# An antibody Fv against a Weaselvirus minor tail protein

The starting design is an antibody Fv that sits across the helical surface of a minor tail protein from an unclassified Weaselvirus, possibly a single domain of it.

Target: MSNLLDELAALAEEAKKVSEAEEGVAWDLERVGGYHSAYADSFSDTILALTLWQVPVASLVAVYSSPENESKIDQFLDESEDYTISYTDGYKAGIQAVLKVLKEKA

Starting design: VH: EVKLEESGGGLVQPGGSMKLSCVASGFNSDIDVDNWVRQSPEKGLEWVAEILNPSNNEGTHYAESVKGRFTISRDDSKSSVYLQMNNLRPEDTGIYYCTRQVSINKEYWGQGTLVTVSA VL: DIVLTQSPASLAVSLGQRATISCRASESKSEYGLYFMNWFQQKPGQPPKLLIYSASKRASGVPARFSGSGSGTDFSLNIHPMEEDDIAMYFCQQTNYDTSTFGGGTKLEIK

Backbone model:
């Protein structure tokens, strides 16, 4: 568990640095994020589920592997004026990268 | 339609017991976390108890002020979450909310049920 | 337990201006580079509504004029531009897997 969480955190931090370099820091505070910030969010949201909610890794693998999860992410764009297609694409890409890491540690 | 509906509140004497119920309708999630949170004019918002997803062995946690007196439980066959409150004190008075977080960024709250513990 | 101190207790802001609400924690808690600090909005007669989680992330359906920031023991909620719909009580909350505490609240009004 701790090695998994450390790896996810390192990947989230790396993605956040890319976001700051390419998308700017100011929008992190008062603006809608873009592709790279969404990628980072997918990793940190996974850390929250594993730590705060103590979700089993296998349960996350099942959810992240399901077609319904992609539909739920697409629904973000339809329900929120502040999320862009770019953000949605970044979050999906991040979930797939997270899923790969989760499967390696399951 | 997704909603949470609390019931079971009312007037009770100090030292008494009461069981709150929360019916969760319209939810379709295997990963969620349920909480009870209370609110009073004197103490503001105060977290009371949590119960983790059934897939997570239904772990439970309690605020220090209620440990040993309150028990949270969940019955998925009845789509319900419960809070058993024993040895009630006047400071337990407040509006009790049932909450369910169905994703890290989405949390639902009921309208609350009033519990009055009068001396 | 972590004690959260919100300031100010009451704040009046003109429409279109910036409202800033502070939350100070009695000790710093972070895990894996994340601060588990949330912000809630509560309008009269309604239950609280989640606005910000993980210090800076907006909950589903929350407009971009709400933003959160902070680290260590000092956290803030920003509302810019201020709108009439934002008149409410605001609460910070610190969580971990087995405990949670709320701040005392801040009343936000139109000046």
């Amino acid at each position: 568990m701790s090695n998994l969480l450390d790896e996810l955190a390192a990947l989230a931090e790396e993605a956040k640095k890319v976001s700051e370099a390419e998308e700017g820091v100011a929008w992190d505070l008062e603006r809608v994020g873009g592709y790279h910030s969404a990628y980072a969010d997918s990793f940190s949201d996974t850390i929250l589920a594993l730590t705060l909610w103590q979700v089993p890794v296998a349960s996350l693998v099942a959810v992240y592997s399901s077609p319904e999860n992609e539909s739920k992410i697409d629904q973000f764009l339809d329900e929120s004026e502040d999320y862009t297609i770019s953000y949605t694409d970044g979050y999906k890409a991040g979930i797939q990268a997270v899923l790969k890491v989760l499967k390696e540690k399951a | 339609e997704v909603k949470l509906e609390e019931s079971g509140g009312g007037l009770v004497q100090p030292g008494g017991s009461m069981k709150l119920s929360c019916v969760a309708s319209g939810f379709n999630s295997d990963i969620d976390v349920d909480n009870w949170v209370r609110q009073s004019p004197e103490k503001g918002l105060e977290w009371v108890a949590e119960i983790l997803n059934p897939s997570n062995n239904e772990g439970t946690h309690y605020a220090e002020s209620v440990k040993g007196r309150f028990t949270i439980s969940r019955d998925d066959s009845k789509s319900s979450v419960y809070l058993q409150m024993n040895n009630l004190r006047p400071e337990d008075t407040g509006i009790y909310y049932c909450t369910r977080q169905v994703s890290i960024n989405k949390e639902y709250w009921g309208q609350g049920t009033l519990v009055t513990v009068s001396a | 337990d972590i004690v959260l101190t919100q300031s100010p207790a009451s704040l009046a802001v003109s429409l279109g201006q910036r409202a800033t609400i502070s939350c100070r924690a009695s000790e710093s808690k972070s895990e894996y580079g994340l601060y588990f600090m949330n912000w809630f909005q509560q309008k009269p007669g309604q239950p609280p509504k989640l606005l910000i989680y993980s210090a800076s992330k907006r909950a589903s359906g929350v407009p971009a004029r709400f933003s959160g920031s902070g680290s260590g023991t000092d956290f803030s909620l920003n509302i810019h531009p201020m709108e009439e719909d934002d008149i409410a009580m605001y609460f910070c909350q610190q969580t971990n897997y087995d405990t949670s505490t709320f701040g005392g609240g801040t009343k936000l009004e139109i000046k």

H: and L: mark the antibody's heavy and light chains, numbered sequentially rather than by an antibody scheme; unprefixed residue numbers belong to the target. All structures and binding outcomes here are computational estimates, and none has been measured.

The heavy chain gathers around Trp53, with H:Ile104 of CDR-H3 also reaching Asp45 and Leu48. In CDR-L1, L:Tyr32 rests against Leu5, Asp6, Ala9, Ile47 and Thr51, while L:Leu34 and L:Phe36 cover Leu48 and its neighbours. L:Tyr53 and L:Lys57 make polar bonds to Asp45. Each variant is compared with its parent, the best design up to that point.

## H:Ile104→Phe + L:Tyr32→Gln

This variant is predicted to bind far more weakly, and it cannot be placed reliably on the target. Glutamine may be a poor substitute for a ring lying on largely nonpolar surface, but two interface residues change together, so either could be responsible.

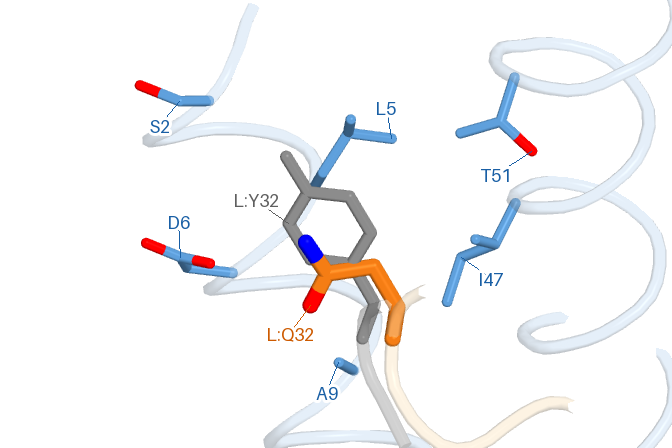
L:Tyr32→Gln beside Leu5, Ile47 and Thr51, with the old side chain gray, the new one orange and target residues blue. These views use one predicted model apiece and draw its polar contacts as dashes; some don't hold up in repeat predictions, and the text doesn't count them.

## L:Tyr32→Val + L:Asn96→Leu

Predicted binding is again much weaker, with no dependable binding geometry. L:Asn96 in CDR-L3 only grazes Leu52 in the parent, so suspicion falls on valine, which is probably too short to span the tyrosine's patch. The parent stays.

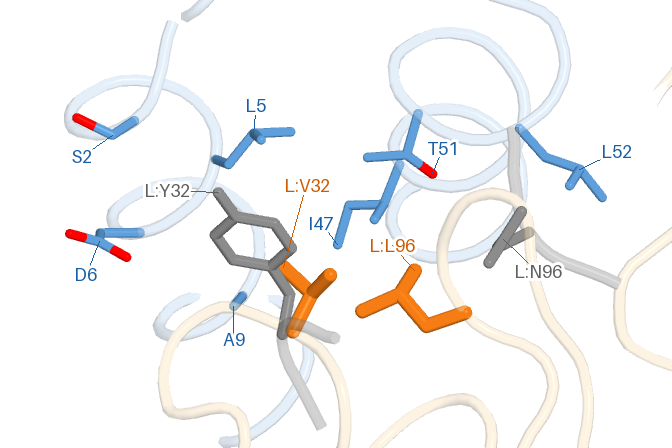
L:Tyr32→Val and L:Asn96→Leu with Leu5, Ile47, Thr51 and Leu52.

## L:Phe36→Arg + L:Arg58→Trp

The pair is predicted to bind more weakly, and the Fv shifts. Arginine at L:36 keeps Leu52 but gives up Leu48, and a charge is plausibly unwelcome beside these leucines. L:Trp58 in CDR-L2 only brushes the loop around Arg31, as the arginine did.

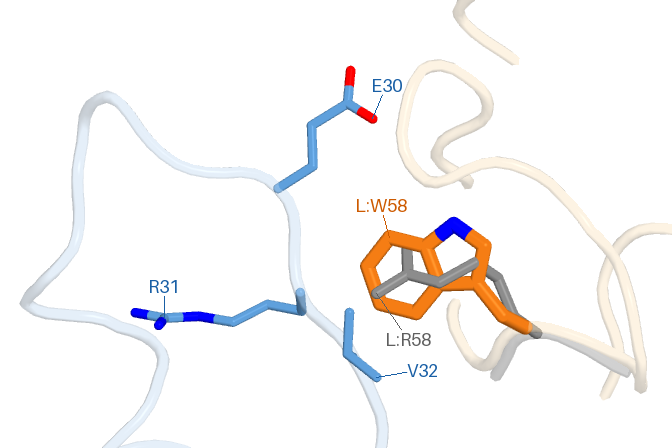
L:Arg58→Trp near Glu30, Arg31 and Val32, with the old binder overlaid on the new pose.

## H:Ser103→Glu + L:Arg58→Thr

Predicted binding is essentially unchanged, so neither mutation is kept. H:103 stays at the fringe of Trp53, and L:Thr58 adds a backbone hydrogen bond to Tyr83 with no evident benefit. Both positions look peripheral in this parent.

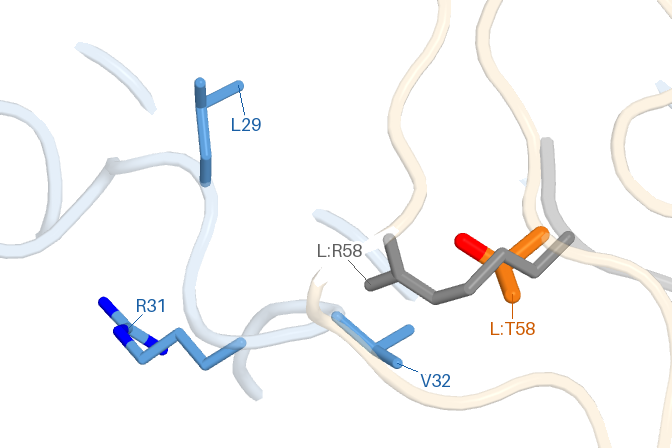
L:Arg58→Thr beside Leu29, Arg31 and Val32.

## H:Gln101→Val + H:Ile104→Trp + L:Tyr32→Phe + L:Ser54→Asp

This variant is expected to bind about as tightly as the parent, which is retained. H:Trp104 trades Leu48 and Trp53 for Ala49 and Tyr64, and hydrogen-bonds to Asp45 and Tyr91. H:Val101 still meets Trp53, and L:54 remains marginal. L:Phe32 holds Leu5, Ile47 and Thr51, suggesting that the ring matters more than the hydroxyl, though gains and losses could be cancelling.

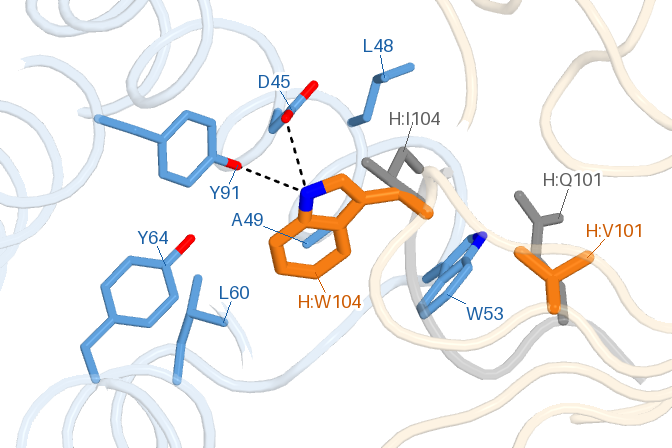
H:Ile104→Trp and H:Gln101→Val among Asp45, Ala49, Trp53, Tyr64 and Tyr91.

## H:Ser55→Ala + L:Tyr53→Pro

These mutations are predicted to tighten binding, and the variant becomes the parent. H:Ala55 in CDR-H2 gains a backbone hydrogen bond to Ser59, while proline at framework position L:53 abandons Asp45 and Leu48. CDR-H3 resettles: H:Val102 meets Phe76, and H:Ile104 leaves Trp53 and bonds to Asp45 through its backbone. With losses alongside the gains, the contacts offer no clear explanation.

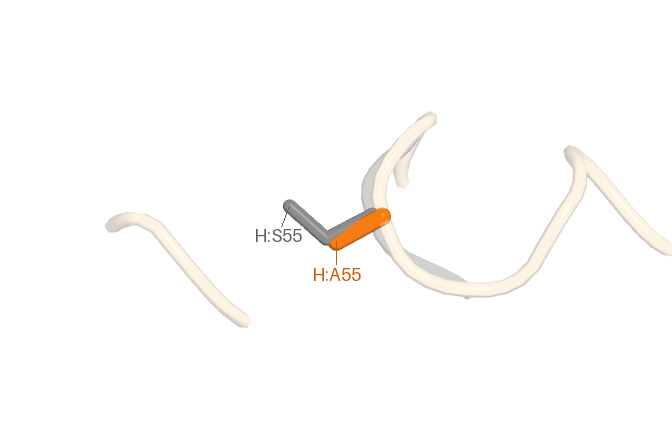
H:Ser55→Ala, with the old binder overlaid on the new pose and no target residue near enough to draw.

## L:Glu31→Tyr + L:Tyr97→Thr

The variant is predicted to bind more tightly, and both mutations carry forward. Glutamate at L:31 hardly reaches the target, whereas tyrosine lies against Thr51 and Leu52. L:Thr97 gives up Gln54 and only skims those same residues. Replacing a carboxylate with a ring beside an exposed leucine is a plausible source of the gain, although it is not tested alone.

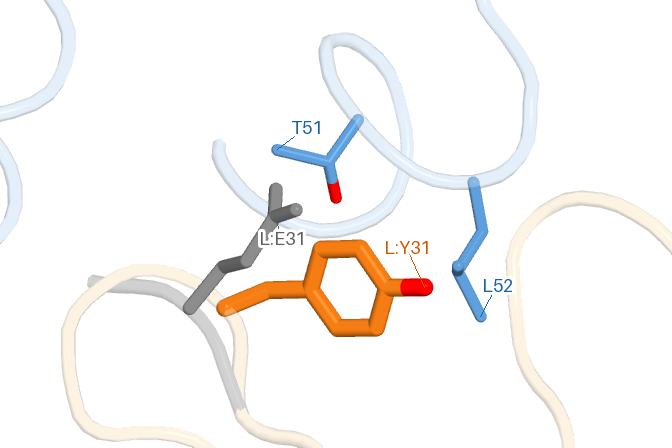
L:Glu31→Tyr next to Thr51 and Leu52.

## H:Tyr108→Met + L:Tyr31→Pro

Here the prediction is for much weaker binding, with a displaced Fv. Methionine loses the hydrogen bond from H:Tyr108 to Glu79, and proline lets go of Thr51 and Leu52, perhaps also distorting CDR-L1. Neither new residue holds a lasting contact, and the parent stands.

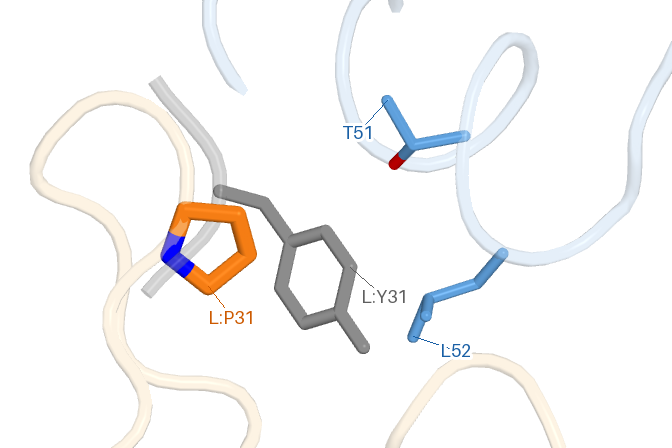
L:Tyr31→Pro with Thr51 and Leu52.

## H:Asn28→Thr + H:Ser103→Leu + H:Ile104→Pro + L:Tyr31→Lys

This set is also predicted to bind far more weakly. H:Pro104 touches Asp45, Leu48 and Trp53 but, lacking an amide hydrogen, cannot donate a backbone bond to Asp45. H:Leu103 loosens the contact with Phe76, H:Thr28 keeps Gln75 but loses Lys72, and L:Lys31 keeps Thr51 but loses Leu52. The cost may be spread among them.

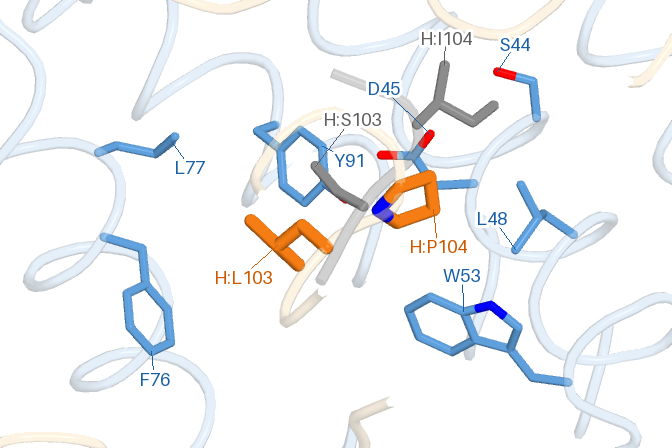
H:Ile104→Pro and H:Ser103→Leu near Asp45, Leu48, Trp53 and Phe76.

## H:Ile104→Phe + L:Leu34→Phe + L:Pro53→Tyr + L:Lys57→Arg

Tighter binding is predicted, and this variant becomes the parent. The Fv repositions, with H:Phe104 nestled among Asp45, Leu48, Ala49, Trp53 and Phe76. L:Phe34 keeps Ser44 and Ile47 and extends to Ala12 and Lys16. L:Arg57 forms salt bridges with both Asp41 and Asp45, where lysine held only Asp41, while the restored L:Tyr53 makes only glancing contact. H:Asn105 now hydrogen-bonds to Glu79 and the Phe76 backbone.

Larger rings and a guanidinium seem to suit this mixed nonpolar and acidic surface, but the credit belongs to the set. The result also points to L:Gln32 as the likelier problem in the first variant, which shared H:Phe104.

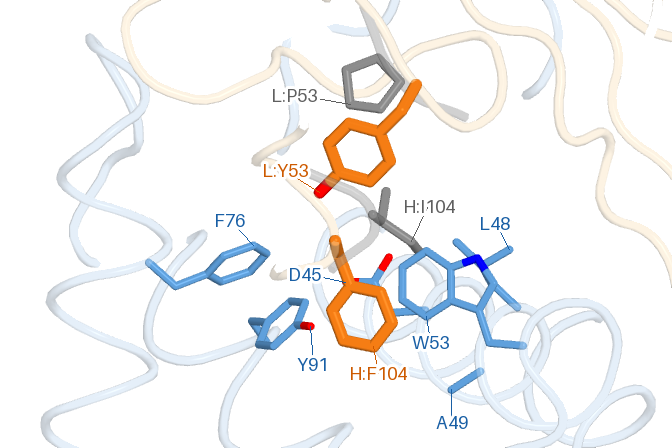
H:Ile104→Phe and L:Pro53→Tyr near Asp45, Leu48, Trp53 and Phe76, with the old binder overlaid on the new pose.

## L:Gly33→Tyr + L:Asn96→Leu

Binding is predicted to be much weaker. The backbone of L:Gly33 hydrogen-bonds to Lys16; tyrosine loses that bond and merely skirts Glu13 and Lys16, while neighbouring L:Tyr32 slips off Thr51. The loop may need glycine's flexibility. L:Leu96 stays marginal, but it appears in two strongly disfavoured variants and cannot be cleared.

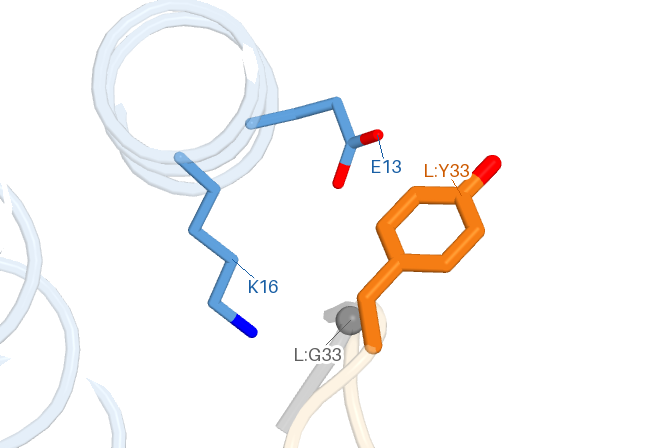
L:Gly33→Tyr beside Glu13 and Lys16.

## H:Phe104→Tyr + H:Asn105→Glu + L:Tyr53→Phe + L:Arg58→Lys

The predicted binding is about level with the parent's, and nothing is adopted. H:Tyr104 bonds to Tyr64 and the Asp45 backbone but leaves Leu48 and Phe76. H:Glu105 stays against Phe76 without the asparagine's hydrogen bonds, L:Lys58 pairs with Asp82, and L:Phe53 remains peripheral. The new polar contacts may simply offset the losses.

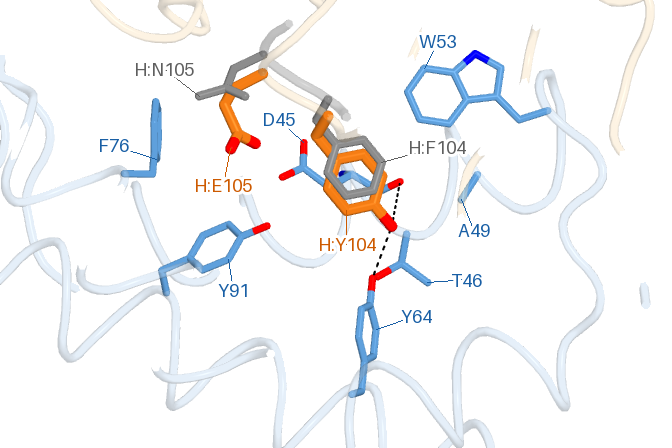
H:Phe104→Tyr and H:Asn105→Glu with Asp45, Trp53, Tyr64 and Phe76.

## H:Ala55→Ile + H:Phe104→His + H:Asn105→Lys + L:Tyr32→Ile

This combination is predicted to bind far more weakly, in an altered orientation. H:His104 turns to Ser44 and Asp45, leaving the hydrophobic site, and H:Lys105 deserts Phe76 and Glu79 for Asp41. L:Ile32 loses Asp6 and Thr51, while H:Ile55 scarcely engages. The new polar bonds apparently cannot replace the lost packing.

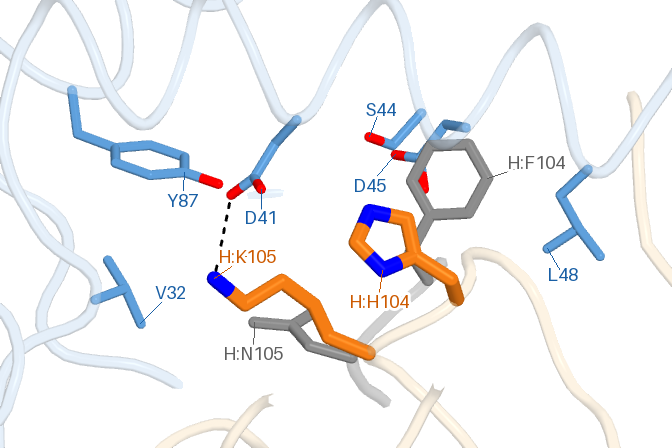
H:Phe104→His and H:Asn105→Lys near Asp41, Ser44 and Asp45, with the old binder overlaid on the new pose.

## H:Asn105→Arg + L:Phe34→Gln

Much weaker binding is predicted for this pair too, and the Fv moves. H:Arg105 looks well connected, bridging to Asp41 and Asp45 and bonding to Tyr83 and Tyr87. Yet it may compete with L:Arg57 for those aspartates, and H:Phe104 loses Phe76. L:Gln34 bonds to the Ser44 backbone but surrenders Ala12, Lys16 and Ile47, so either mutation could be costly.

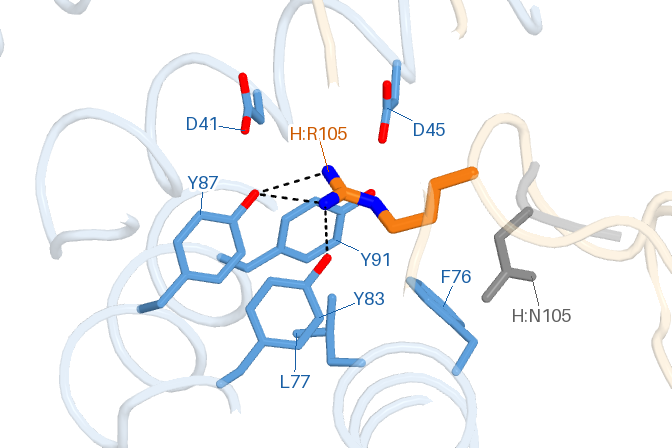
H:Asn105→Arg among Asp41, Asp45, Phe76, Tyr83 and Tyr87.

## H:Phe104→Tyr + L:Phe36→Trp

The variant is predicted to bind more weakly. This time H:Tyr104 moves toward Asn69, Ile73 and Tyr91, keeping only Phe76 of its old partners, and H:Asn105 loses its grip. L:Trp36 retains Leu48 and Leu52 but not Ile47. Since H:Tyr104 appeared earlier without a net penalty, its effect may depend on context, or the tryptophan may be too bulky.

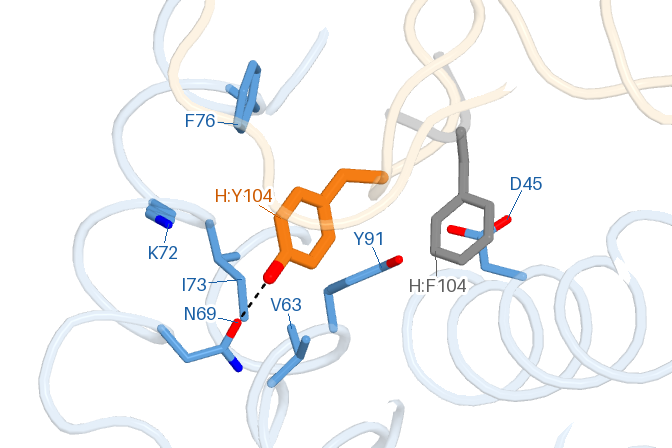
H:Phe104→Tyr near Asn69, Ile73, Phe76 and Tyr91, with the old binder overlaid on the new pose.

## L:Tyr31→Arg + L:Tyr32→Leu

Predicted binding weakens sharply. Neither replacement keeps a stable contact, so CDR-L1 lets go of Leu5, Ala9, Thr51 and Leu52, and L:Arg57 ends up near the like-charged Arg31. Losing both rings probably removes an anchor of the light chain.

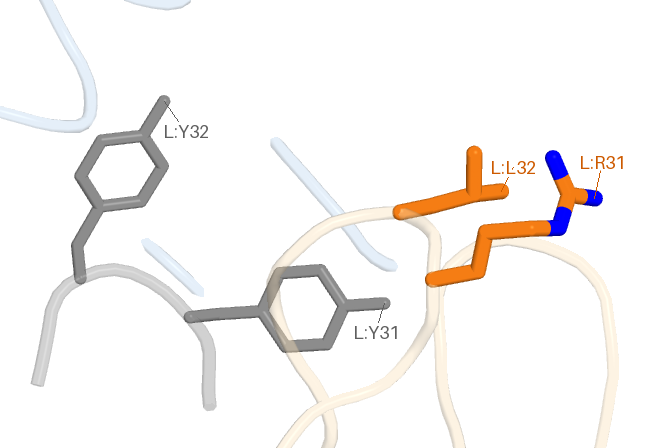
L:Tyr31→Arg and L:Tyr32→Leu, with the old binder overlaid on the new pose and no target residue near enough to draw.

## The final design

The best design carries H:Ser55→Ala + H:Ile104→Phe + L:Glu31→Tyr + L:Leu34→Phe + L:Lys57→Arg + L:Tyr97→Thr, with L:53 back at tyrosine. It is predicted to bind far more tightly than the start, through a confidently modelled interface.

Final design: VH: EVKLEESGGGLVQPGGSMKLSCVASGFNSDIDVDNWVRQSPEKGLEWVAEILNPANNEGTHYAESVKGRFTISRDDSKSSVYLQMNNLRPEDTGIYYCTRQVSFNKEYWGQGTLVTVSA VL: DIVLTQSPASLAVSLGQRATISCRASESKSYYGFYFMNWFQQKPGQPPKLLIYSASRRASGVPARFSGSGSGTDFSLNIHPMEEDDIAMYFCQQTNTDTSTFGGGTKLEIK

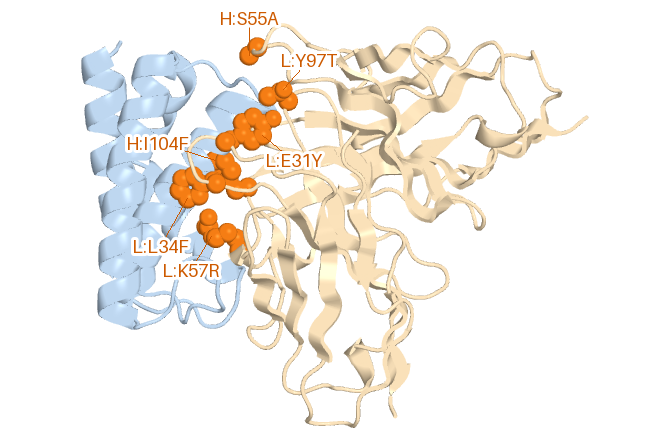
The whole final complex, with the target pale blue, the binder pale orange and side chains that differ from the start as orange spheres.

## What this target wants

No mutation is tested alone, so these preferences are inferred from combinations. The predictions favour aromatic cover for the nonpolar surface from Ile47 to Trp53. That means tyrosine at L:31 over Thr51 and Leu52, tyrosine or perhaps phenylalanine at L:32 reaching Leu5, and phenylalanine at L:34 and L:36. Phenylalanine at H:104 links Leu48, Trp53 and Phe76, although tryptophan and tyrosine are tolerated in some combinations.

Around this core, the predictions favour arginine at L:57 for Asp41 and Asp45, asparagine at H:105 for Phe76 and Glu79, and glycine at L:33 beside Lys16. The light-chain framework adds contacts with Asp28 and Glu30 that these variants leave untested.

They disfavour non-aromatic replacements for the CDR-L1 rings, proline or histidine at H:104, and a positive charge at H:105. Extra salt bridges and hydrogen bonds do not rescue predicted binding in variants that give up aromatic packing.